Q: The target is an XRE family transcriptional regulator from Betaproteobacteria, possibly just one domain of it: MKQRDYETLRQHLATNLKKFRREHALSQERLSFEAELDRTYVSQIERSLGNPSLLVIAALATALGKDVCELLSAPPPRQRAK

The starting design is an antibody Fv: VH: EVKLVESGGGLVQPGGSLTLSCATSGFILSERAMYWVRQTPEKRLEWVAYIASGSSSPYYSDAVKGRFTISRDNAKNTLFLQMSRLKSEDTAVYYCARQKGVPLKYWGQGTSVTVSS VL: DVVMTQTPLSLPVSLGDQASISCRSSQSALYSLGNYDLHWYLQKPGQSPKLLIYKASERASGVPDRFSGSGSGTDFTLKISRVEAEDLGVYFCSQLNESFTLTFGGGTKLEIK

The predicted pose of the binder on its target:
């Protein structure tokens, strides 16, 4: 497993968050609400903006029924269309 | 045990100001979204204000926007509603409430505000 | 703006009767696949409202199974299979919209004949 720098972690978080959010059919604003965050917070994370704290990542994981590790894991390589 | 206790209600004349407090315990206030909801003398429930965790960007109903301010002091575990330019239509019992899975899972006991000449 | 209409406004019943309360919204309560942001509260005399049913059909902790919620889209129903004296009070439905605003129905007073 390669060590990941901060920029790579932000991109992985953004990718995973979008995937899990879409699996629940949630809007970005609705997921922010479910995590008790400002309504624009999920949009910022999915655009790789901001610097979310551990607390924020934990709140998002809880809202999605996921472990924090699932949000931060390297996404699978894209071996198929889409 | 989650507890929410409102205070600061009373009788005030139209155009006056009043600040409500909600003392919280049993949870970390800074991590939670909080609401103010009011119940009119006709027993209708109306949302007043919402503040997200760690946010300085609160939301207000149109009826109170520009007149009321929701805020919190996380060190003292206290939520506030600053009310100004009060109108008779603001007469109500004011509740603070906390979100958990639903917007209004936990409610306080309410504090009464009467705006009357 | 979401408009919620609750019917009836007053519901007189005898103990042991079934009671049914309707809540209709001007906008769908669906916020994700199969999940509705429609909630029911009971306010007993002299008390603050308490959560009864959440997400249209889930009973809150400690709520007896004689209470059930159902519905989808814009039309929702709360049923009480056998009314008991402790069920008296005012029932409210509530919806959260995408703008973080909450709308409440006008309330239904359950009272014993």
């Amino acid at each position: 497993m390669k060590q990941r720098d901060y920029e790579t972690l932000r991109q992985h978080l953004a990718t995973n968050l979008k995937k899990f959010r879409r699996e629940h059919a949630l809007s970005q604003e609705r997921l922010s609400f479910e995590a008790e965050l400002d309504r624009t917070y999920v949009s910022q994370i999915e655009r790789s903006l901001g610097n979310p704290s551990l607390l924020v990542i934990a709140a998002l994981a809880t809202a999605l029924g996921k472990d924090v590790c699932e949000l931060l894991s390297a996404p699978p390589p894209r071996q198929r269309a889409k | 045990e989650v507890k929410l206790v409102e205070s600061g209600g009373g009788l005030v004349q139209p155009g006056g100001s009043l600040t409500l407090s909600c003392a919280t315990s049993g949870f970390i206030l800074s991590e939670r979204a909080m609401y103010w909801v009011r119940q009119t003398p006709e027993k209708r429930l109306e949302w007043v204000a919402y503040i997200a965790s760690g946010s300085s960007s609160p939301y207000y109903s149109d009826a109170v926007k520009g007149r009321f301010t929701i805020s919190r002091d996380n060190a003292k575990n206290t939520l506030f509603l600053q009310m100004s330019r009060l109108k008779s239509e603001d007469t109500a019992v004011y509740y603070c409430a906390r979100q958990k899975g639903v917007p209004l899972k936990y409610w306080g006991q309410g504090t009464s505000v009467t705006v009357s000449s | 703006d979401v408009v919620m209409t609750q019917t009836p406004l007053s519901l007189p019943v005898s103990l042991g009767d079934q009671a049914s309360i309707s809540c209709r919204s001007s906008q769908s309560a669906l916020y994700s696949l199969g999940n509705y942001d429609l909630h029911w509260y009971l306010q007993k005399p002299g008390q603050s409202p308490k959560l009864l049913i959440y997400k249209a059909s889930e009973r809150a902790s400690g709520v007896p199974d004689r209470f059930s919620g159902s519905g989808s889209g814009t039309d929702f129903t709360l049923k009480i299979s056998r009314v008991e004296a402790e069920d008296l009070g005012v029932y409210f439905c509530s919806q959260l919209n995408e703008s973080f605003t909450l709308t409440f129905g006008g309330g239904t007073k359950l009272e014993i004949k």

How does it sit on the target?

A: All structures and binding effects here are computed predictions, not measurements. Binder residues carry H: or L: for the heavy or light chain, target residues have no prefix, and numbering is sequential along each chain.

H:Y50, H:Q99, H:P103, L:L96 and L:F100 gather around the target's F33. E36 forms a salt bridge with H:R32 and hydrogen bonds with H:A33 and H:S53. L:D37 pairs with R30, the second heavy-chain loop runs along L37, D38 and R39, and H:E31 rests on L55.

Q: The first design is H:Y59G + H:P103G + L:Y31H + L:F100L. In the parent sequence, the best so far, H:Y59 touches R39, H:P103 touches F33, L:Y31 lies against L26 and R30, and L:F100 against E29 and F33. What happens to binding?

A: Predicted binding is greatly impaired, and no reliable pose emerges. Shrinking four contacting side chains probably removes too much packing.

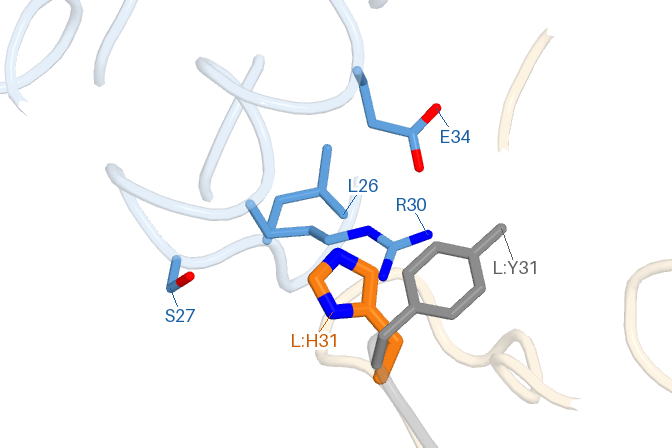
L:Y31H laid onto the parent pose near L26, R30 and E34, with the old side chain gray, the new one orange and target residues blue. The close-ups each come from a single predicted structure, whose polar contacts are dashed; the discussion ignores those that don't recur across predictions.

Q: H:A52 sits against L37, and L:F100 against E29 and F33. Does H:A52G + L:F100L raise binding?

A: It doesn't; it lowers predicted binding, and the pose is uncertain. Losing the methyl group at L37 or the aromatic ring at F33 could each loosen the fit.

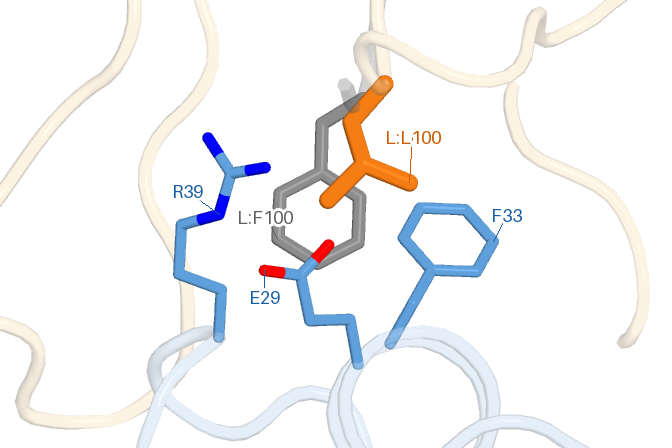
L:F100L laid onto the parent pose beside E29, F33 and R39.

Q: H:R32I + L:Y31W + L:L96G + L:E98G changes, respectively, the salt bridge to E36, the contact with L26 and R30, a contact with F33, and a residue with no steady partner. Does stronger binding result?

A: No, modelled binding weakens sharply, with no dependable pose. Isoleucine cannot balance the charge of E36 and glycine offers F33 no side chain, though the bulky tryptophan may also contribute.

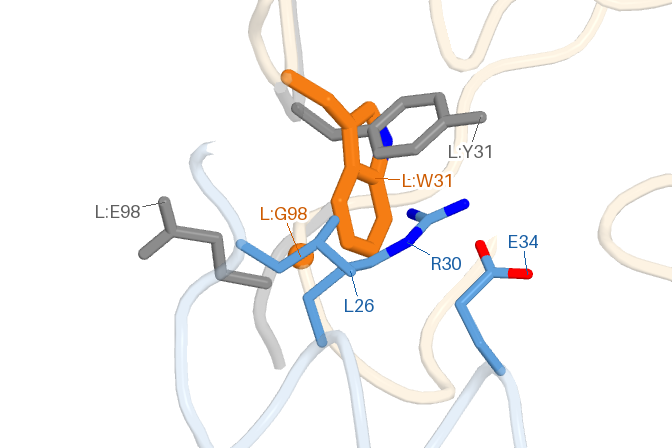
L:Y31W + L:E98G laid onto the parent pose near L26, R30 and E34.

Q: H:S53 hydrogen bonds to the E36 backbone, H:Q99 touches F33 and E36, L:E98 has no steady contact, and L:F100 meets E29 and F33. Is H:S53A + H:Q99R + L:E98D + L:F100Y likely to gain or lose affinity?

A: Likely neither; predicted affinity holds, and the parent sequence stays. L:Y100 adds hydrogen bonds to the F33 and L37 backbones, and L:D98 grazes E29. H:A53 keeps only the backbone-to-backbone bond, while H:R99 holds F33 but leaves E36. Gains and losses may cancel.

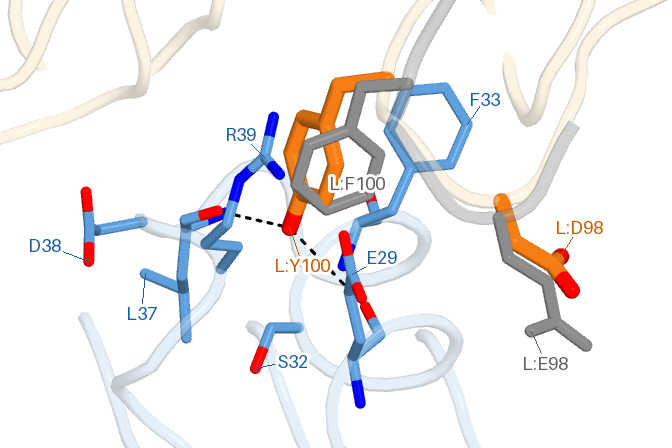
L:F100Y + L:E98D with E29, F33, L37 and R39.

Q: H:E31 rests on L55, H:R32 pairs with E36, L:L96 touches F33, and L:S99 has no regular partner. How would you categorise H:E31Q + H:R32Y + L:L96I + L:S99I?

A: Affinity-reducing, by prediction, with no trustworthy pose. Losing the positive charge beside E36 is again a plausible cause, but it isn't isolated.

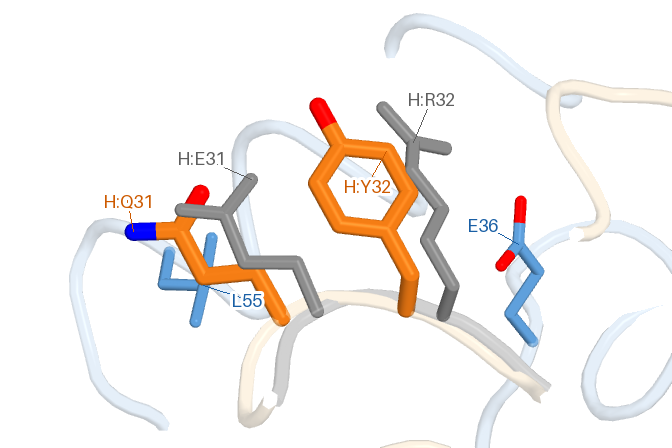
H:E31Q + H:R32Y beside E36 and L55.

Q: H:A33 packs against E36 and bonds to it through its own backbone, while H:Q99 touches F33 and E36. What affinity change is expected for H:A33G + H:Q99R?

A: None to speak of, so neither is adopted. H:G33 loses the packing but keeps the hydrogen bond, which needs no side chain. H:R99 reproduces glutamine's contacts, including a bond to the F33 backbone, which may explain the even result.

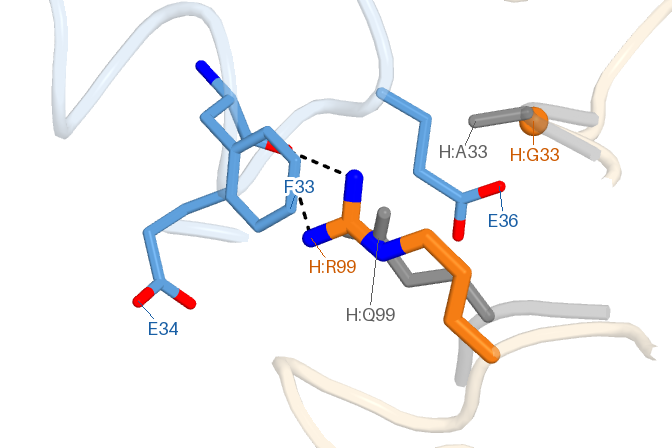
H:Q99R + H:A33G with F33, E34 and E36.

Q: H:S55 hydrogen bonds to D38, and L:L96 lies against F33. What does H:S55A + L:L96E do to binding?

A: It severely impairs predicted binding and leaves the pose unresolved. Burying a carboxylate against a phenyl ring is probably costly, and alanine also lacks the hydroxyl for D38.

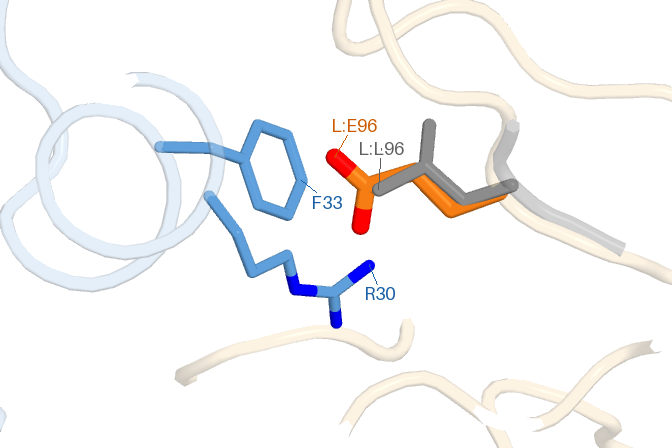
L:L96E laid onto the parent pose near R30 and F33.

Q: H:S53 bonds to E36, H:S57 brushes D38, H:Y59 lies on R39, and L:S99 makes no lasting contact. Does H:S53D + H:S57N + H:Y59R + L:S99F raise binding?

A: It doesn't; computed binding falls steeply, without a clear pose. Repulsion is one possible reason, since aspartate arrives near the acidic E36 and D38, and arginine near R39.

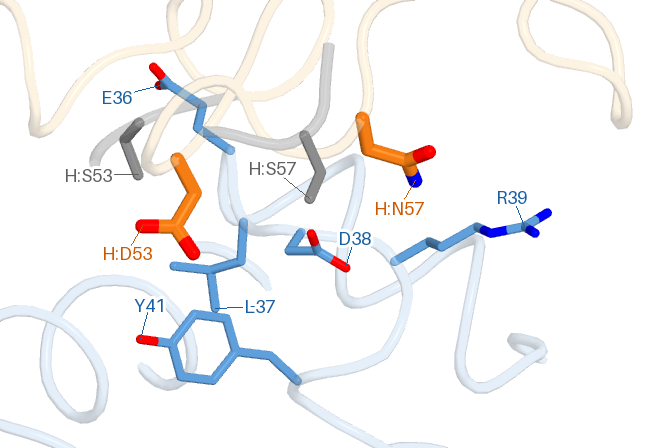
H:S53D + H:S57N near E36, D38, R39 and Y41.

Q: H:S30 and H:G54 have no steady contacts, H:E31 touches L55, and H:Q99 touches F33 and E36. Does H:S30V + H:E31T + H:G54A + H:Q99R bind more strongly than the parent sequence?

A: Yes, stronger binding is predicted, and this becomes the parent sequence. H:V30 and H:T31 both pack against L55, H:A54 grazes L37, L55 and V56, and H:R99 holds F33. Elsewhere, H:Y59 gains a hydrogen bond to D38, and the L:S99 backbone gains one to R39. H:Q99R has appeared in two neutral designs, so a less polar surface against L55 seems the likelier explanation.

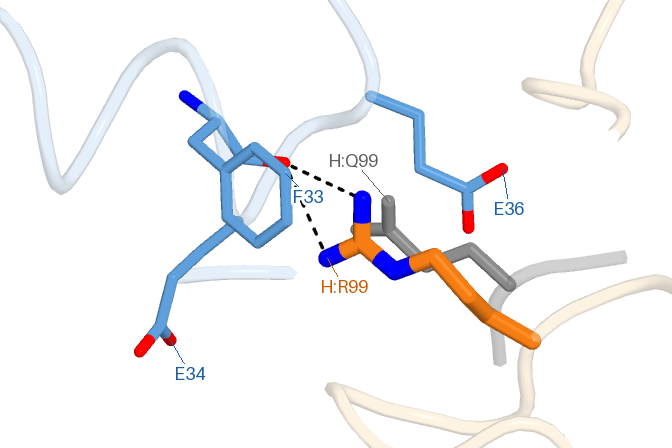
H:Q99R beside F33, E34 and E36.

Q: Now H:V30 touches L55, H:A33 touches E36, H:A52 touches L37, and L:D37 pairs with R30. Is H:V30I + H:A33G + H:A52P + L:D37T likely to gain or lose affinity?

A: It is predicted to lose a great deal. H:I30 and H:P52 keep their partners, but L:T37 gives up the salt bridge, H:G33 retains only its backbone bond, and H:Y59 loses its bond to D38. The missing charge pair is a reasonable suspect, and proline may also strain its loop.

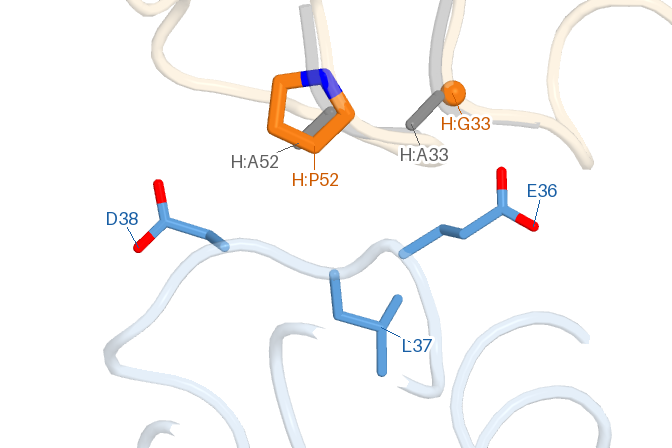
H:A52P + H:A33G with E36, L37 and D38.

Q: H:V30 rests on L55, while L:N97 has no steady target contact. Which category fits H:V30I + L:N97D?

A: Affinity-enhancing in the predictions, and both replacements carry forward. H:I30 stays on L55, L:D97 still has no partner, and H:S53 gains packing against E36. The larger isoleucine may cover L55 better, but the contacts don't settle which replacement helps.

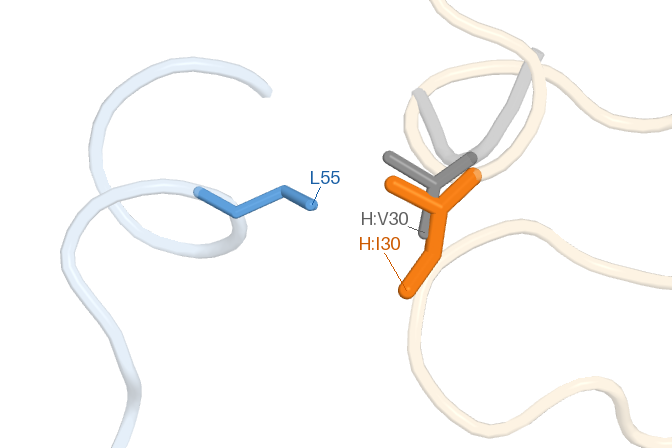
H:V30I against L55.

Q: L:L96 touches F33, and L:F100 now spans E29, R30 and F33. What is the expected affinity change for L:L96I + L:F100S?

A: A decrease. L:I96 still reaches F33, but L:S100 only brushes R39. Losing the ring probably costs more than a new salt bridge between L:E98 and R30 returns.

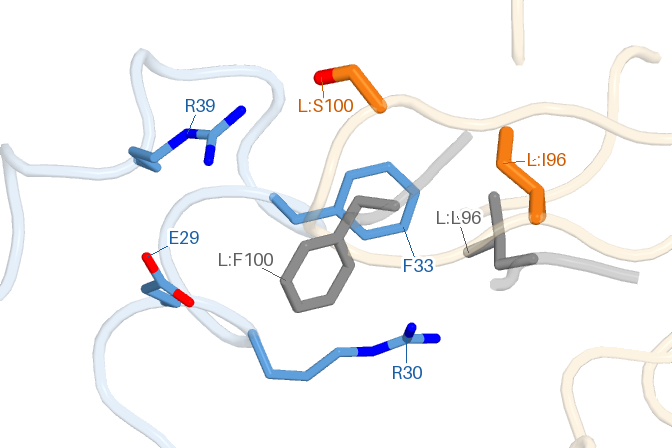
L:F100S + L:L96I with E29, R30, F33 and R39.

Q: H:I30 sits on L55, H:R99 and H:V102 sit on F33, and the L:S99 backbone bonds to R39. What does H:I30E + H:R99F + H:V102I + L:S99M do?

A: It greatly impairs modelled binding. H:F99 touches F33 and E36 but lacks arginine's hydrogen bond to the F33 backbone. H:I102 shifts to R30 and E34, L:M99 lets go of R39, and H:E30 puts a charge against the hydrophobic L55. Any of these could contribute.

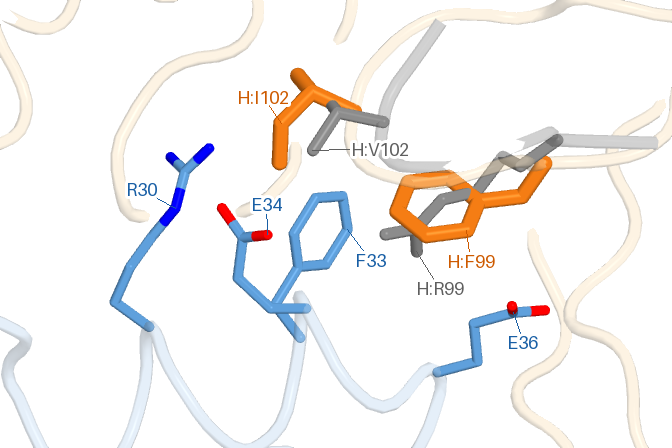
H:R99F + H:V102I near R30, F33, E34 and E36.

Q: H:I30 and H:T31 cover L55, H:S53 bonds to E36, and H:A54 skims L37, L55 and V56. Does H:I30S + H:T31E + H:S53A + H:A54G raise binding?

A: It doesn't; predicted binding drops. H:E31 still meets L55 and H:A53 still holds E36, but H:S30 hardly reaches L55 and H:G54 loses contact. Three of these replacements restore starting residues, which supports the idea that nonpolar cover around L55 matters.

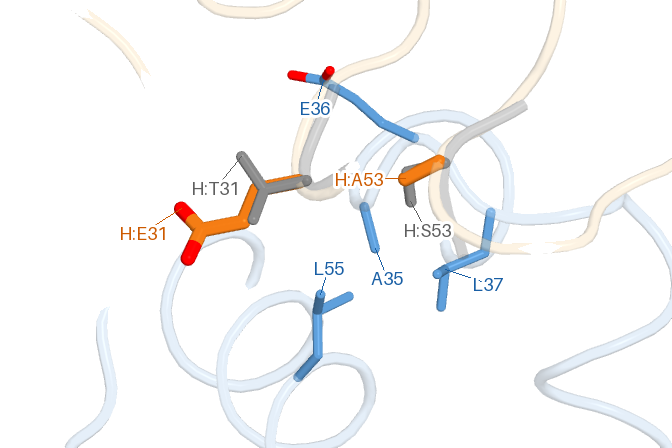
H:S53A + H:T31E with E36, L37 and L55.

Q: H:S53 and H:S57 hydrogen bond to E36 and D38 respectively, L:L96 touches F33, and L:E98 has no steady partner. Does H:S53A + H:S57K + L:L96I + L:E98D bring stronger binding?

A: Yes, computed binding strengthens, and all four join the parent sequence. H:A53 keeps its backbone bond and packing with E36, H:K57 lies against D38, L:I96 stays on F33, and L:D98 remains free. H:S55 also gains contact with Y41. Lysine may suit the acidic D38, although no salt bridge appears. With two hydrogen bonds gone, the contacts don't fully explain the gain.

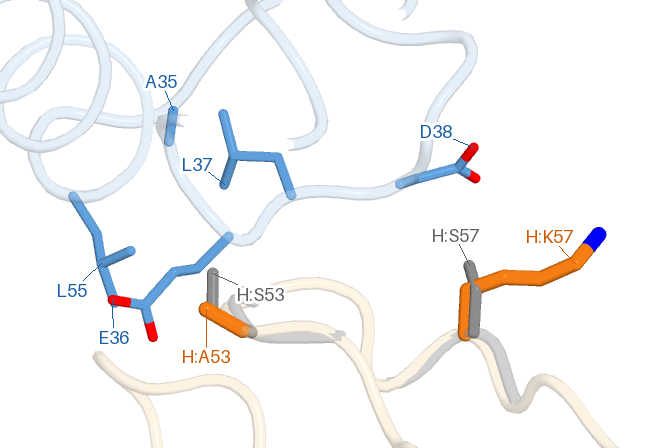
H:S53A + H:S57K beside E36, L37 and D38.

Q: H:A33 touches E36, H:A54 skims L37, L55 and V56, H:V102 meets F33, and L:L102 has no stable contact. Is H:A33G + H:A54L + H:V102P + L:L102V likely to gain or lose affinity?

A: A large loss is predicted. H:L54 reaches L55 and V56, but H:I30 and H:T31 come off L55, suggesting that leucine crowds them out. H:P102 only grazes F33, H:Y50 leaves it, and H:G33 loses its packing. New salt bridges to E36 and R30 apparently cannot compensate.

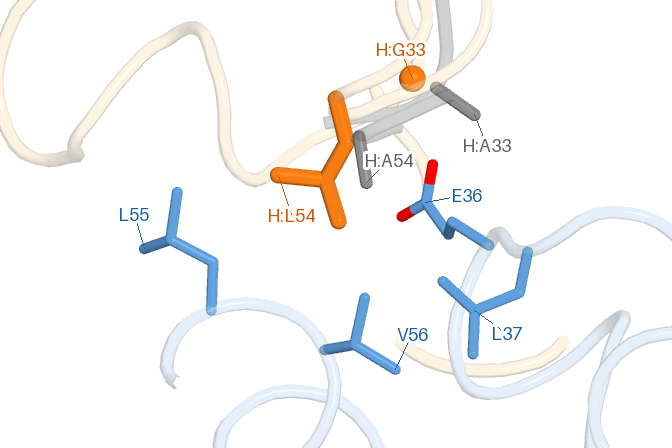
H:A54L + H:A33G with E36, L37, L55 and V56.

Q: H:A33 holds E36, H:Y50 contacts F33 and R39, H:Y59 bonds to D38 and R39, and L:F100 spans E29, R30, F33 and R39. How would you class H:A33R + H:Y50K + H:Y59D + L:F100Y?

A: Strongly affinity-reducing, by prediction, with no settled pose. Trading two tyrosines for charged residues probably dismantles both packing and hydrogen bonds, and arginine may not fit in alanine's space.

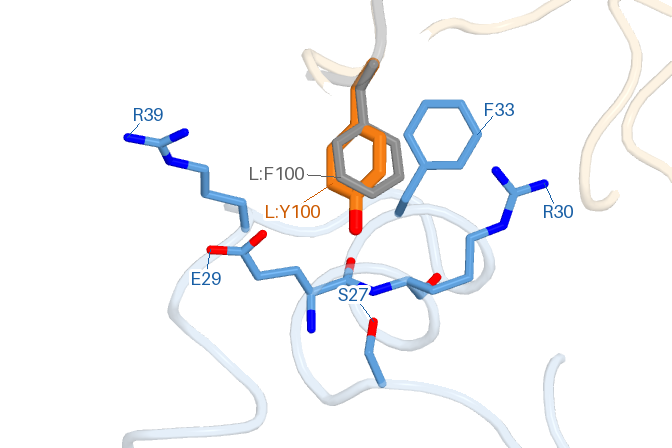
L:F100Y near E29, R30, F33 and R39.

Q: H:A33 and L:F100 have those same contacts, H:K57 lies on D38, and L:N35 has no steady partner. What change is expected for H:A33G + H:K57S + L:N35E + L:F100Y?

A: A large decrease in predicted affinity. L:E35 sits close to E34, where like charges probably repel. L:Y100 bonds to the L37 and R39 backbones but leaves E29 and R30, while H:G33, H:Y50, H:S57 and H:Y59 all lose packing, so the cause may be shared.

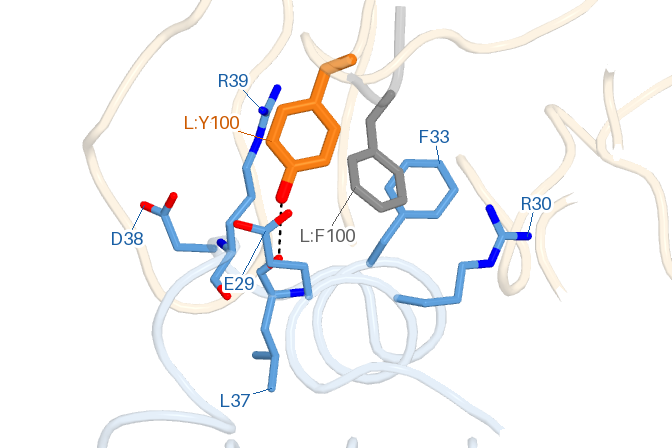
L:F100Y with E29, R30, F33, L37 and R39.

Q: Which design is best overall?

A: The one carrying H:S30I + H:E31T + H:S53A + H:G54A + H:S57K + H:Q99R + L:L96I + L:N97D + L:E98D. It is predicted to bind far better than the start, with a confidently modelled interface. Its sequence is: VH: EVKLVESGGGLVQPGGSLTLSCATSGFILITRAMYWVRQTPEKRLEWVAYIAAASSKPYYSDAVKGRFTISRDNAKNTLFLQMSRLKSEDTAVYYCARRKGVPLKYWGQGTSVTVSS VL: DVVMTQTPLSLPVSLGDQASISCRSSQSALYSLGNYDLHWYLQKPGQSPKLLIYKASERASGVPDRFSGSGSGTDFTLKISRVEAEDLGVYFCSQIDDSFTLTFGGGTKLEIK

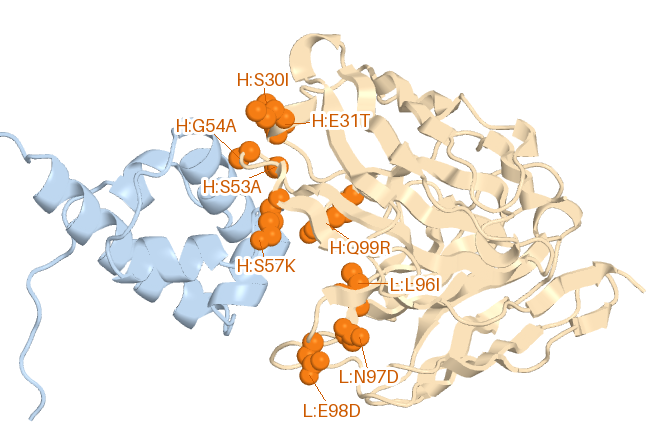
The final complex, with the target pale blue, the binder pale orange and side chains that differ from the start as orange spheres.

Q: What does this target want from a binder?

A: The replacements come in groups, so individual roles are inferred. The predictions favor enclosing F33 with aromatic rings at H:50 and L:100, aliphatic side chains at L:96 and H:102, and a hydrogen bond donor at H:99. They favor keeping H:R32 opposite E36, L:D37 opposite R30, and H:Y59 along D38 and R39. Small residues at H:33 and H:53 suit the backbone bonds to E36. Around L55, they favor a branched hydrophobic residue at H:30, threonine at H:31 and alanine at H:54.

They disfavor stripping the rings around F33, placing acids against F33, L55 or the target's own acidic residues, and adding bulk that displaces neighbouring contacts.